Student: Which surface of the target does the binder cover? The target is a DUF4224 domain-containing protein from Pseudomonas, possibly just one domain of it, and the binder is an antibody Fv.

The target sequence is: MSSIEFLEHQEVCDLTGARTKAGQVAVLRQNGIRHTIKRNGWPCVTTMALIASNSQQPKEKATWQSNKVG

The starting binder is: VH: QVQLVESGGGLVKPGGSLRLSCAASGFSLSDYSMTWIRQAPGQGLEWVSYIDKYGSTIYYADSVKGRFTISRDNAKNSLFLQMNSLRVEDTAVYYCARTVKGIIATVWGQGTTVTVSS VL: DIQMTQSPSSLSASVGDRVTITCRASQSIDGYLNWYQQKPGKAPKLLIYAARLLYSGVPSRFSGSGSGTDFTLTISSLQPEDFATYYCQQSYDETSYTFGQGTRLEIK

Predicted starting complex, target first:
């Protein structure tokens, strides 16, 4: 699996059960799903982000072994 | 109310053909990839076929390749499965399902029964 | 094809019990695993997607874990409506979305 696909808006609504910007972001955050915010304010989610581990790992700039989830 | 309803099942002899339909309501089929999944009597679930929302990427299980054809008509909000050269082992309840990129089947129809028997 | 093996094939449990069902893939599927519930005469329903994520509207007593080849569905406190057959499904190989053989959960 090397390709990354973006979820369509309706697919995010389907998976989160939310139809508002704040509602979707809340569900994504609660479940540790990595996302970005589009210019229109809606979250952007990839198929890879669904599969990936929790993105709550702390950012520590002082170590070479800081975990960047990829 | 989001719903998928399959139809077109029936009793057919080996070597025969059937065309299954799946009608979507409460959402636009054109926004989703779709799949067919079947379940033989008393057995588990078996994936059959996938079609992306544009109809440009299509996959089949090896057991049905060359015999089954998946298609969609987004204007009619409908998905289809043309089944040719039917075999006894094709006997099953056939479900259509709405998917997220083929990866996750989020909404299922109630199924239509196909019986292939001499 | 990637084979999916569920364990156990069936089990009996009482309301209130904690239940664990496992699923093993014949090769790594990363986190591309879904869990479905099916009651007799009904279509399957999605419970868990991407190994761990709870589908909207599914009760929080359901949880999923695992990555790679070994996966677990847990029901923390069984309810009467949870007696059903449970299926895992890999979605790693887009040309072959194989299901496990199912686990029947019966009332004791």

Tutor: It covers the N-terminal stretch, including the helix bearing Gln10, Glu11, Asp14 and Leu15, and a neighbouring patch around Ile33, Thr47, Leu50 and Ile51. Numbering is sequential along each chain. Binder residues are marked heavy-chain or light-chain, and unmarked ones are the target's. Every structure and outcome here is computed, not measured. Each step is compared with the template, the best design so far.

Student: What happens to binding with heavy-chain Tyr32→Phe and Ile104→Val?

Tutor: It is predicted to improve, so this becomes the template. In CDR-H1, heavy-chain Phe32 gives up a hydrogen bond to the Gln10 backbone but lies against Asp14 as well as Gln10 and Glu11. The shorter heavy-chain Val104 only grazes Leu15. The ring's broader contact may help, though neither mutation is isolated.

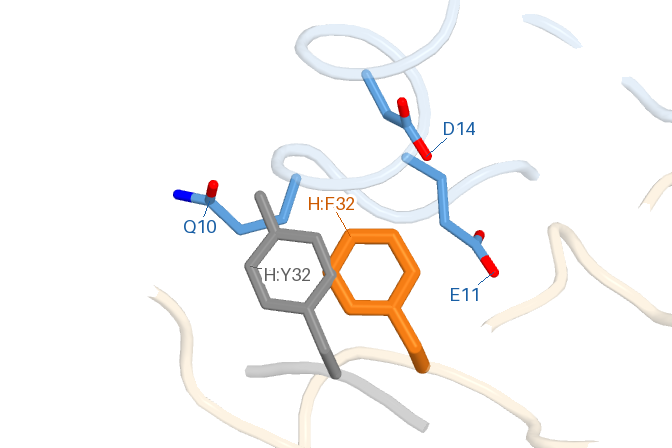
Heavy-chain Tyr32→Phe beside Gln10, Glu11 and Asp14, with the old side chain gray, the new one orange and target residues blue. The close-ups each come from a single predicted structure, whose polar contacts are dashed; the text counts only contacts that most of the models share.

Student: Do light-chain Asp30→Asn and Ser91→Asp make the binder less effective?

Tutor: Yes, far less, by prediction. Both positions have only marginal contacts, which explain little. Light-chain Tyr32 loses Met1, and the new carboxylate may be poorly accommodated nearby.

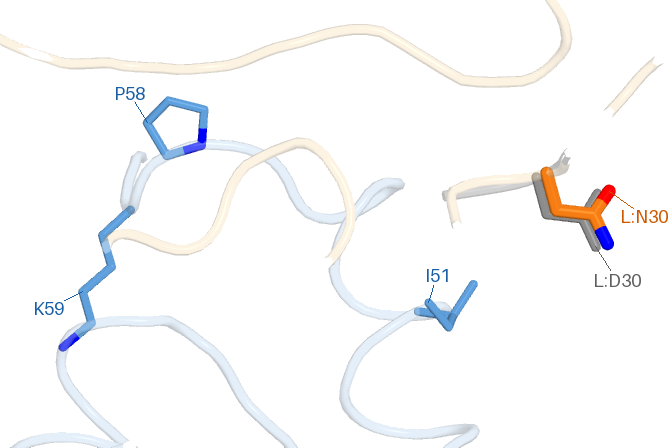
Light-chain Asp30→Asn, with Ile51, Pro58 and Lys59.

Student: Do light-chain Tyr49→Phe and Tyr55→Arg leave binding intact?

Tutor: Yes, predicted binding is essentially untouched, and the template stays. Light-chain Phe49, in the framework, keeps the Leu15 contact without a hydroxyl. In CDR-L2, light-chain Tyr55 hydrogen-bonds to Asp14 and rests against it and Leu15. Arginine substitutes a salt bridge and a hydrogen bond to the Asp14 backbone, which may compensate here.

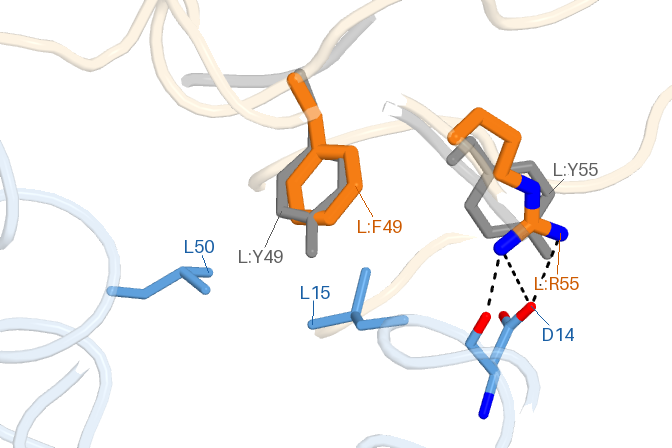
Light-chain Tyr55→Arg and Tyr49→Phe, with Asp14, Leu15 and Leu50.

Student: Do light-chain Tyr55→Ile and Tyr92→His hurt or help?

Tutor: They hurt, in the model. Light-chain Ile55 still touches Leu15 but has no polar group for Asp14. Light-chain His92 loses the tyrosine's backbone hydrogen bond with Met1. Either loss could matter.

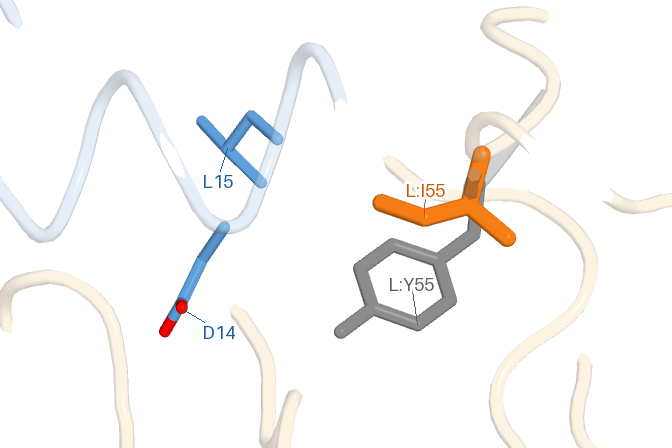
Light-chain Tyr55→Ile, with Asp14 and Leu15.

Student: Are heavy-chain Phe32→Asp and light-chain Arg52→Ser neutral?

Tutor: No, they are predicted to be detrimental. Heavy-chain Asp32 hydrogen-bonds to Gln10, but replaces a broad ring contact with a negative charge near Glu11, probably causing repulsion. Light-chain Ser52 loses the arginine's hydrogen bond to the Asn31 backbone.

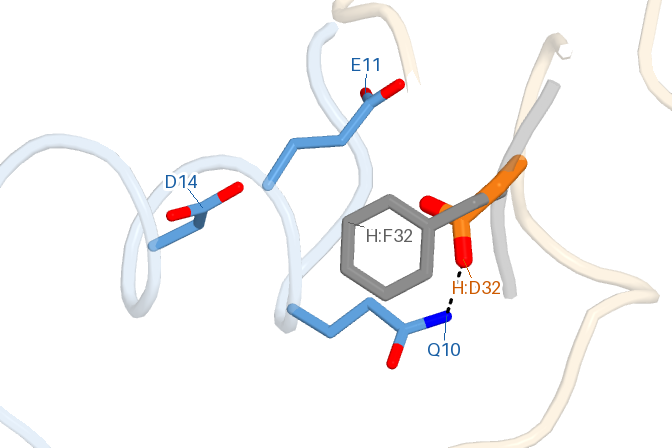
Heavy-chain Phe32→Asp, with Gln10, Glu11 and Asp14.

Student: Do heavy-chain Ile103→Phe and light-chain Tyr55→Glu give better affinity than the template's?

Tutor: No, much poorer predicted affinity. In CDR-H3, heavy-chain Phe103 exchanges Met1 and Thr47 for Leu50 and Ile51, while heavy-chain Lys101 loses its salt bridge to Glu8. Light-chain Glu55 puts a carboxylate beside Asp14, plausibly turning a hydrogen bond into repulsion.

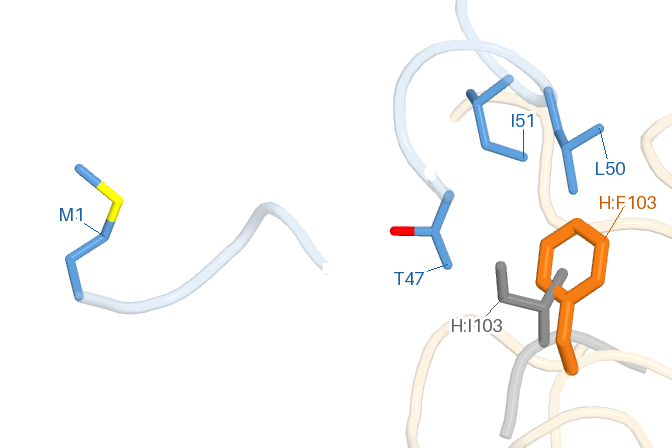
Heavy-chain Ile103→Phe, with Met1, Thr47, Leu50 and Ile51.

Student: How does binding respond to heavy-chain Arg98→Tyr and light-chain Ser56→Asn?

Tutor: It is expected to improve, and both mutations enter the template. Heavy-chain Tyr98 forfeits a salt bridge with Asp14 and has no stable target contact, but heavy-chain Phe27 now reaches Gln10 and Asp14. Where serine only brushes the target, light-chain Asn56 hydrogen-bonds to the backbones of Asp14 and Leu15 and nestles against Thr16 and Gly17. Together these gains seem to outweigh the lost charge pair.

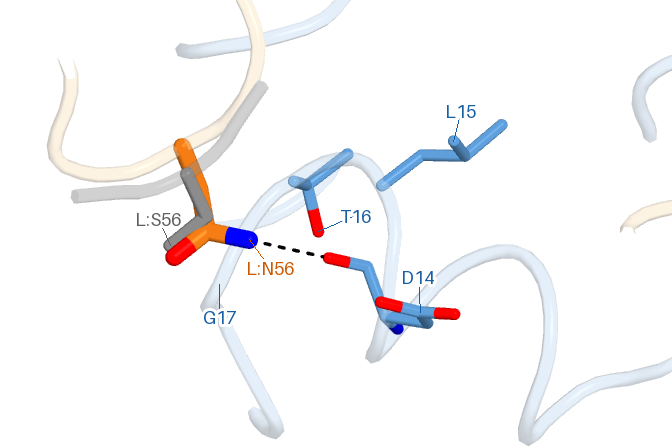
Light-chain Ser56→Asn, with Asp14, Leu15, Thr16 and Gly17.

Student: Is the binder less effective with light-chain Leu53→Ile and Tyr55→Arg?

Tutor: Yes, the prediction is far worse. Light-chain Ile53 keeps Ile33 but trades Leu50 for Asn31. Light-chain Arg55 again bridges to Asp14 and loses Leu15, and heavy-chain Phe27 leaves Gln10. Since this arginine is tolerated earlier, the branched isoleucine or the changed surroundings may be responsible.

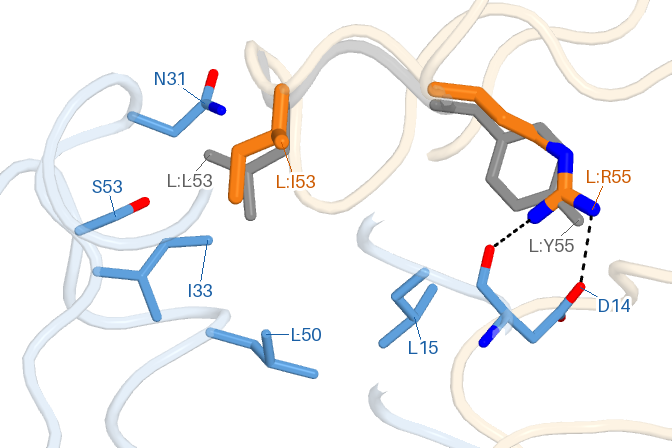
Light-chain Leu53→Ile and Tyr55→Arg, with Asp14, Leu15, Asn31, Ile33, Leu50 and Ser53.

Student: Does binding survive heavy-chain Phe27→Glu and light-chain Tyr55→Lys intact?

Tutor: No, modelled binding is severely impaired. Heavy-chain Glu27 pairs with Arg19 and light-chain Lys55 with Asp14, but the rings' contacts along the helix disappear. These salt bridges appear to be poor replacements for close aromatic contact.

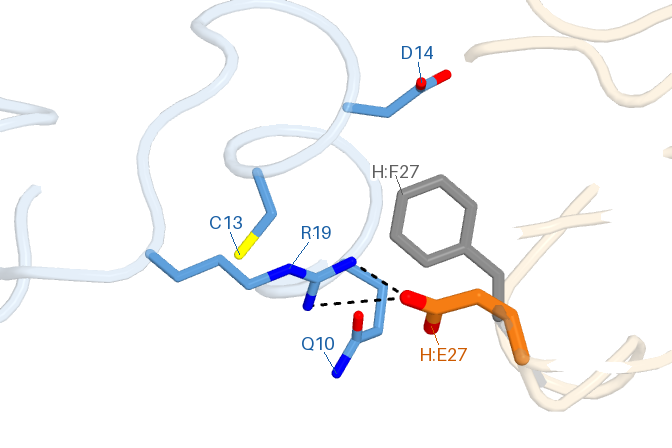
Heavy-chain Phe27→Glu, with Gln10, Cys13, Asp14 and Arg19.

Student: Say whether light-chain Tyr49→Gly and Tyr55→Gly hurt or help.

Tutor: They are predicted to hurt greatly. The complex cannot be modelled reliably, so the new contacts are unknown. Both tyrosines cover Leu15, and glycines would presumably expose it while loosening the binder's backbone.

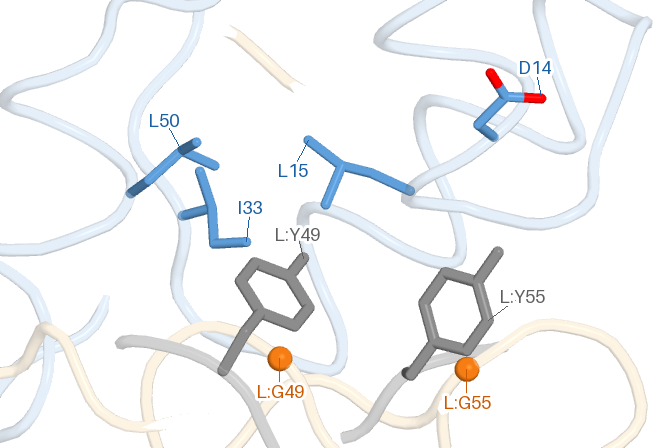
Light-chain Tyr55→Gly and Tyr49→Gly, with Asp14, Leu15, Ile33 and Leu50.

Student: Is it a neutral change to make heavy-chain Lys101→Tyr and light-chain Tyr55→Met?

Tutor: No, it is computed to be highly detrimental, again with no trustworthy arrangement of the complex. Heavy-chain Lys101 lies along Glu5, Glu11 and Thr47 and forms a salt bridge with Glu11. Tyrosine lacks that charge, and methionine lacks a hydroxyl for Asp14, so two anchors may go together.

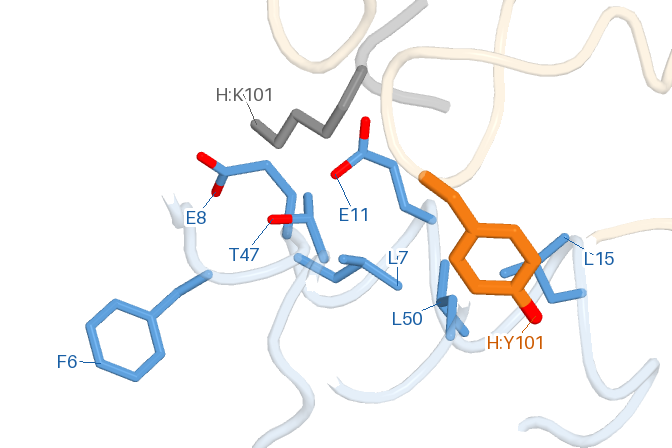
Heavy-chain Lys101→Tyr laid onto the template's pose, with Phe6, Leu7, Glu8, Glu11, Leu15, Thr47 and Leu50.

Student: Do heavy-chain Ile103→Arg and light-chain Leu54→Asn beat the template's affinity?

Tutor: No, predicted affinity is much poorer. Heavy-chain Arg103 leaves Thr47 for a salt bridge with Glu5, and heavy-chain Phe27 loses Gln10 and Asp14. Light-chain Leu54 scarcely meets the target, so its replacement might act through the shape of its loop.

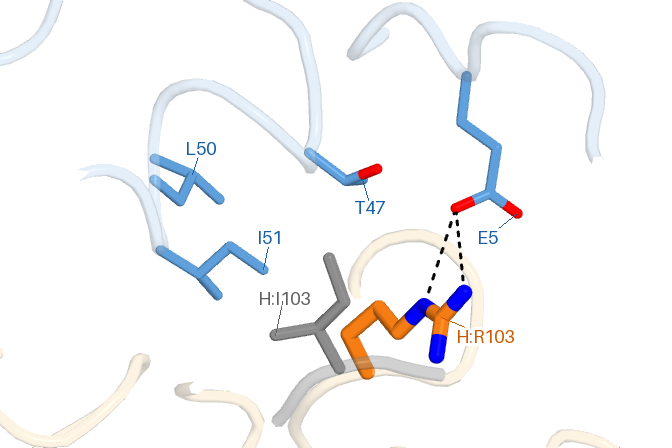
Heavy-chain Ile103→Arg, with Glu5, Thr47, Leu50 and Ile51.

Student: What happens with heavy-chain Lys53→His and light-chain Arg52→Ser?

Tutor: Binding probably deteriorates, the model says. In CDR-H2, the mostly uncharged heavy-chain His53 loses the salt bridge to Glu8. In this template light-chain Arg52 hydrogen-bonds to Ser53 and touches Asn54, and serine seems too short for either.

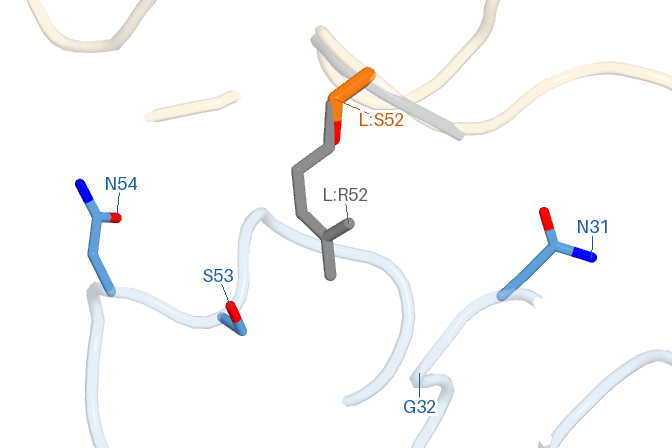
Light-chain Arg52→Ser, with Asn31, Gly32, Ser53 and Asn54.

Student: Do heavy-chain Gly26→Tyr and light-chain Tyr32→Ser render the binder less effective?

Tutor: Yes, it is expected to bind less well. Heavy-chain Tyr26 finds no lasting contact, and its neighbours lose Gln10. In CDR-L1, light-chain Tyr32 spans Met1 and Ile51, whereas serine only skims Ile51, probably leaving that hydrophobic surface uncovered.

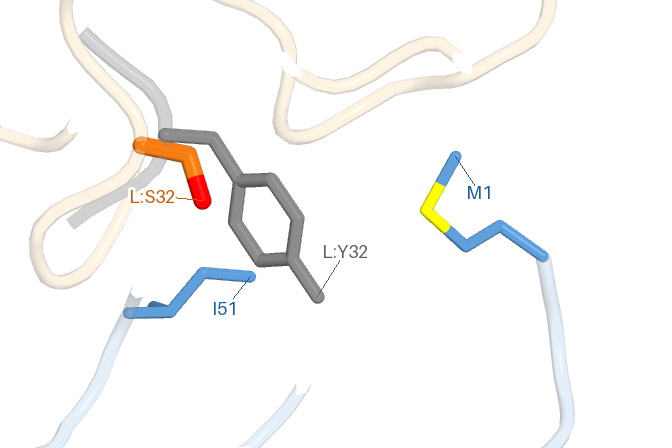
Light-chain Tyr32→Ser, with Met1 and Ile51.

Student: Do heavy-chain Phe27→Trp and light-chain Tyr92→Asn leave binding intact?

Tutor: Yes, it is about level in the prediction, so the template is unchanged. Heavy-chain Trp27 preserves the ring contacts with Gln10 and Asp14 and adds a hydrogen bond to Gln10. Light-chain Asn92 loses the backbone bond with Met1. The effects may be small or may cancel.

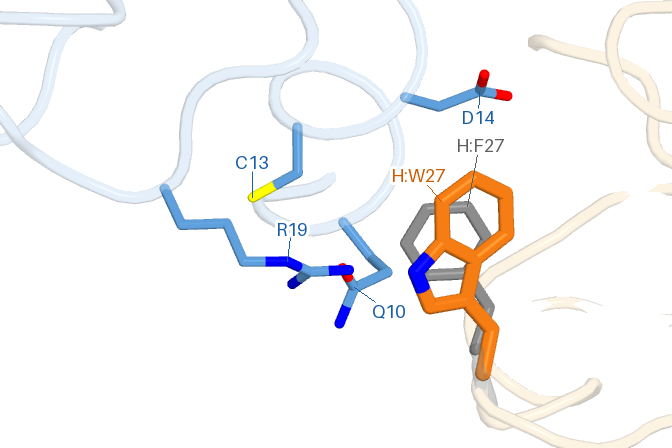
Heavy-chain Phe27→Trp, with Gln10, Cys13, Asp14 and Arg19.

Student: Do heavy-chain Phe32→His and light-chain Tyr55→Lys help or hurt?

Tutor: They hurt predicted binding badly. The smaller, more polar heavy-chain His32 retains only Gln10. Light-chain Lys55 bonds only to the Asp14 backbone, and heavy-chain Thr106 loses its hydrogen bond to Asp14. Uncovering that aspartate from several sides is a likely cause.

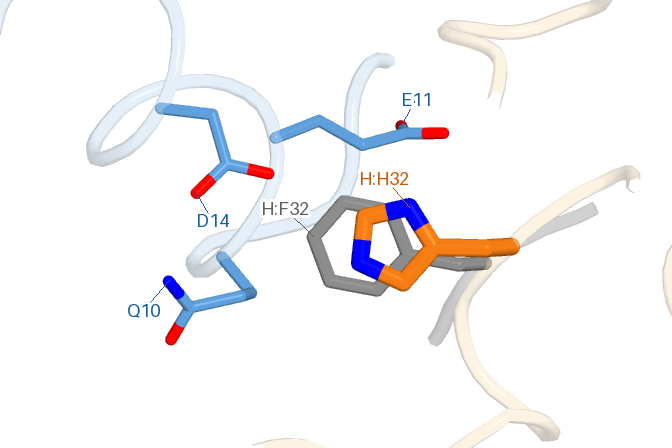
Heavy-chain Phe32→His, with Gln10, Glu11 and Asp14.

Student: Are heavy-chain Val100→Ile and light-chain Gly31→Asp neutral for binding?

Tutor: No, they are modelled as detrimental. Heavy-chain Ile100 meets Leu7, Glu11 and Leu15 just as valine does. Light-chain Asp31 presses a charge against hydrophobic Ile51, and light-chain Asn56 loses its backbone bond with Leu15. Crowding or an ill-placed charge is possible, but the contacts do not settle it.

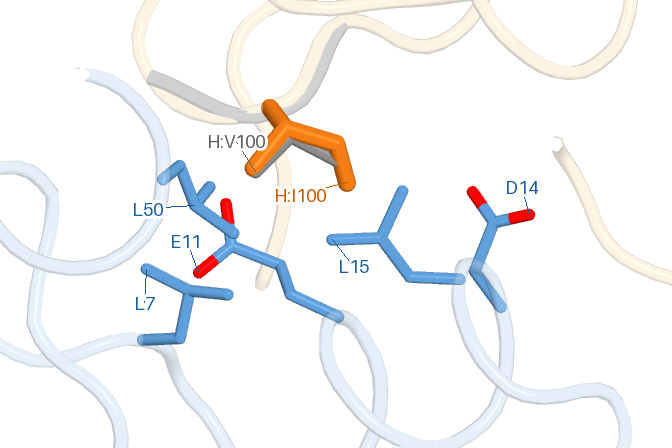
Heavy-chain Val100→Ile, with the old binder laid onto the new pose, beside Leu7, Glu11, Asp14, Leu15 and Leu50.

Student: Do heavy-chain Phe27→Val and light-chain Ser91→Gly improve on the template's affinity?

Tutor: No, computed affinity is poorer. Heavy-chain Val27 hardly reaches Gln10 and loses Asp14, consistent with a preference for a ring here. Light-chain Gly91 loses only a faint Met1 contact, though it could also make its loop more flexible.

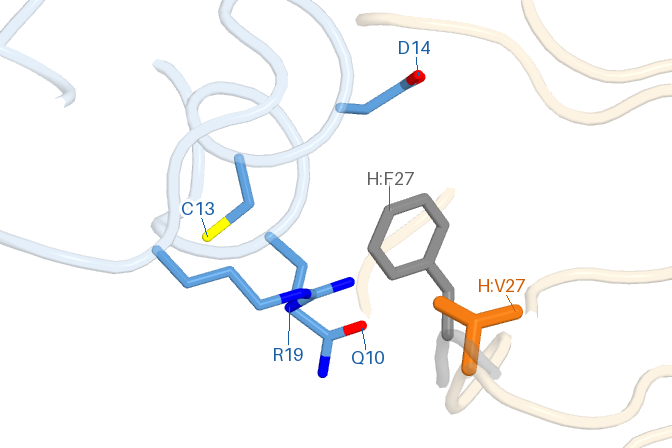
Heavy-chain Phe27→Val, with Gln10, Cys13, Asp14 and Arg19.

Student: Which design is best overall?

Tutor: The one carrying heavy-chain Tyr32→Phe, Arg98→Tyr and Ile104→Val with light-chain Ser56→Asn. It is predicted to bind better than the starting design, and its interface is modelled with confidence.

Its sequence is: VH: QVQLVESGGGLVKPGGSLRLSCAASGFSLSDFSMTWIRQAPGQGLEWVSYIDKYGSTIYYADSVKGRFTISRDNAKNSLFLQMNSLRVEDTAVYYCAYTVKGIVATVWGQGTTVTVSS VL: DIQMTQSPSSLSASVGDRVTITCRASQSIDGYLNWYQQKPGKAPKLLIYAARLLYNGVPSRFSGSGSGTDFTLTISSLQPEDFATYYCQQSYDETSYTFGQGTRLEIK

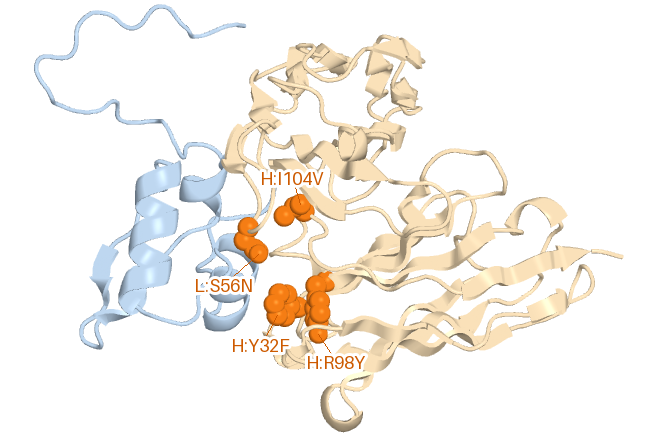
The final complex, with the target pale blue, the binder pale orange and side chains that differ from the start as orange spheres.

Student: What does this target want from a binder?

Tutor: The mutations all come in pairs, so single preferences are inferences. The predictions favor aromatic cover for the helix from Gln10 to Leu15: phenylalanine or tryptophan at heavy-chain 27, phenylalanine at heavy-chain 32, a ring at light-chain 49, and tyrosine at light-chain 55, where one side chain serves both Asp14 and Leu15. Asparagine at light-chain 56 suits the backbone at the helix's end.

They also favor lysines at heavy-chain 53 and 101 for Glu8 and Glu11, and a long hydrogen-bond donor, arginine, at light-chain 52. Compact hydrophobic side chains suit heavy-chain 100 and 103 and light-chain 53, where valine, isoleucine and leucine respectively remain, while light-chain Tyr32 covers Met1 and Ile51.

They disfavor carboxylates beside Glu11 or Asp14, small side chains in place of the rings, and giving up close nonpolar contact for a salt bridge, a trade that at best breaks even.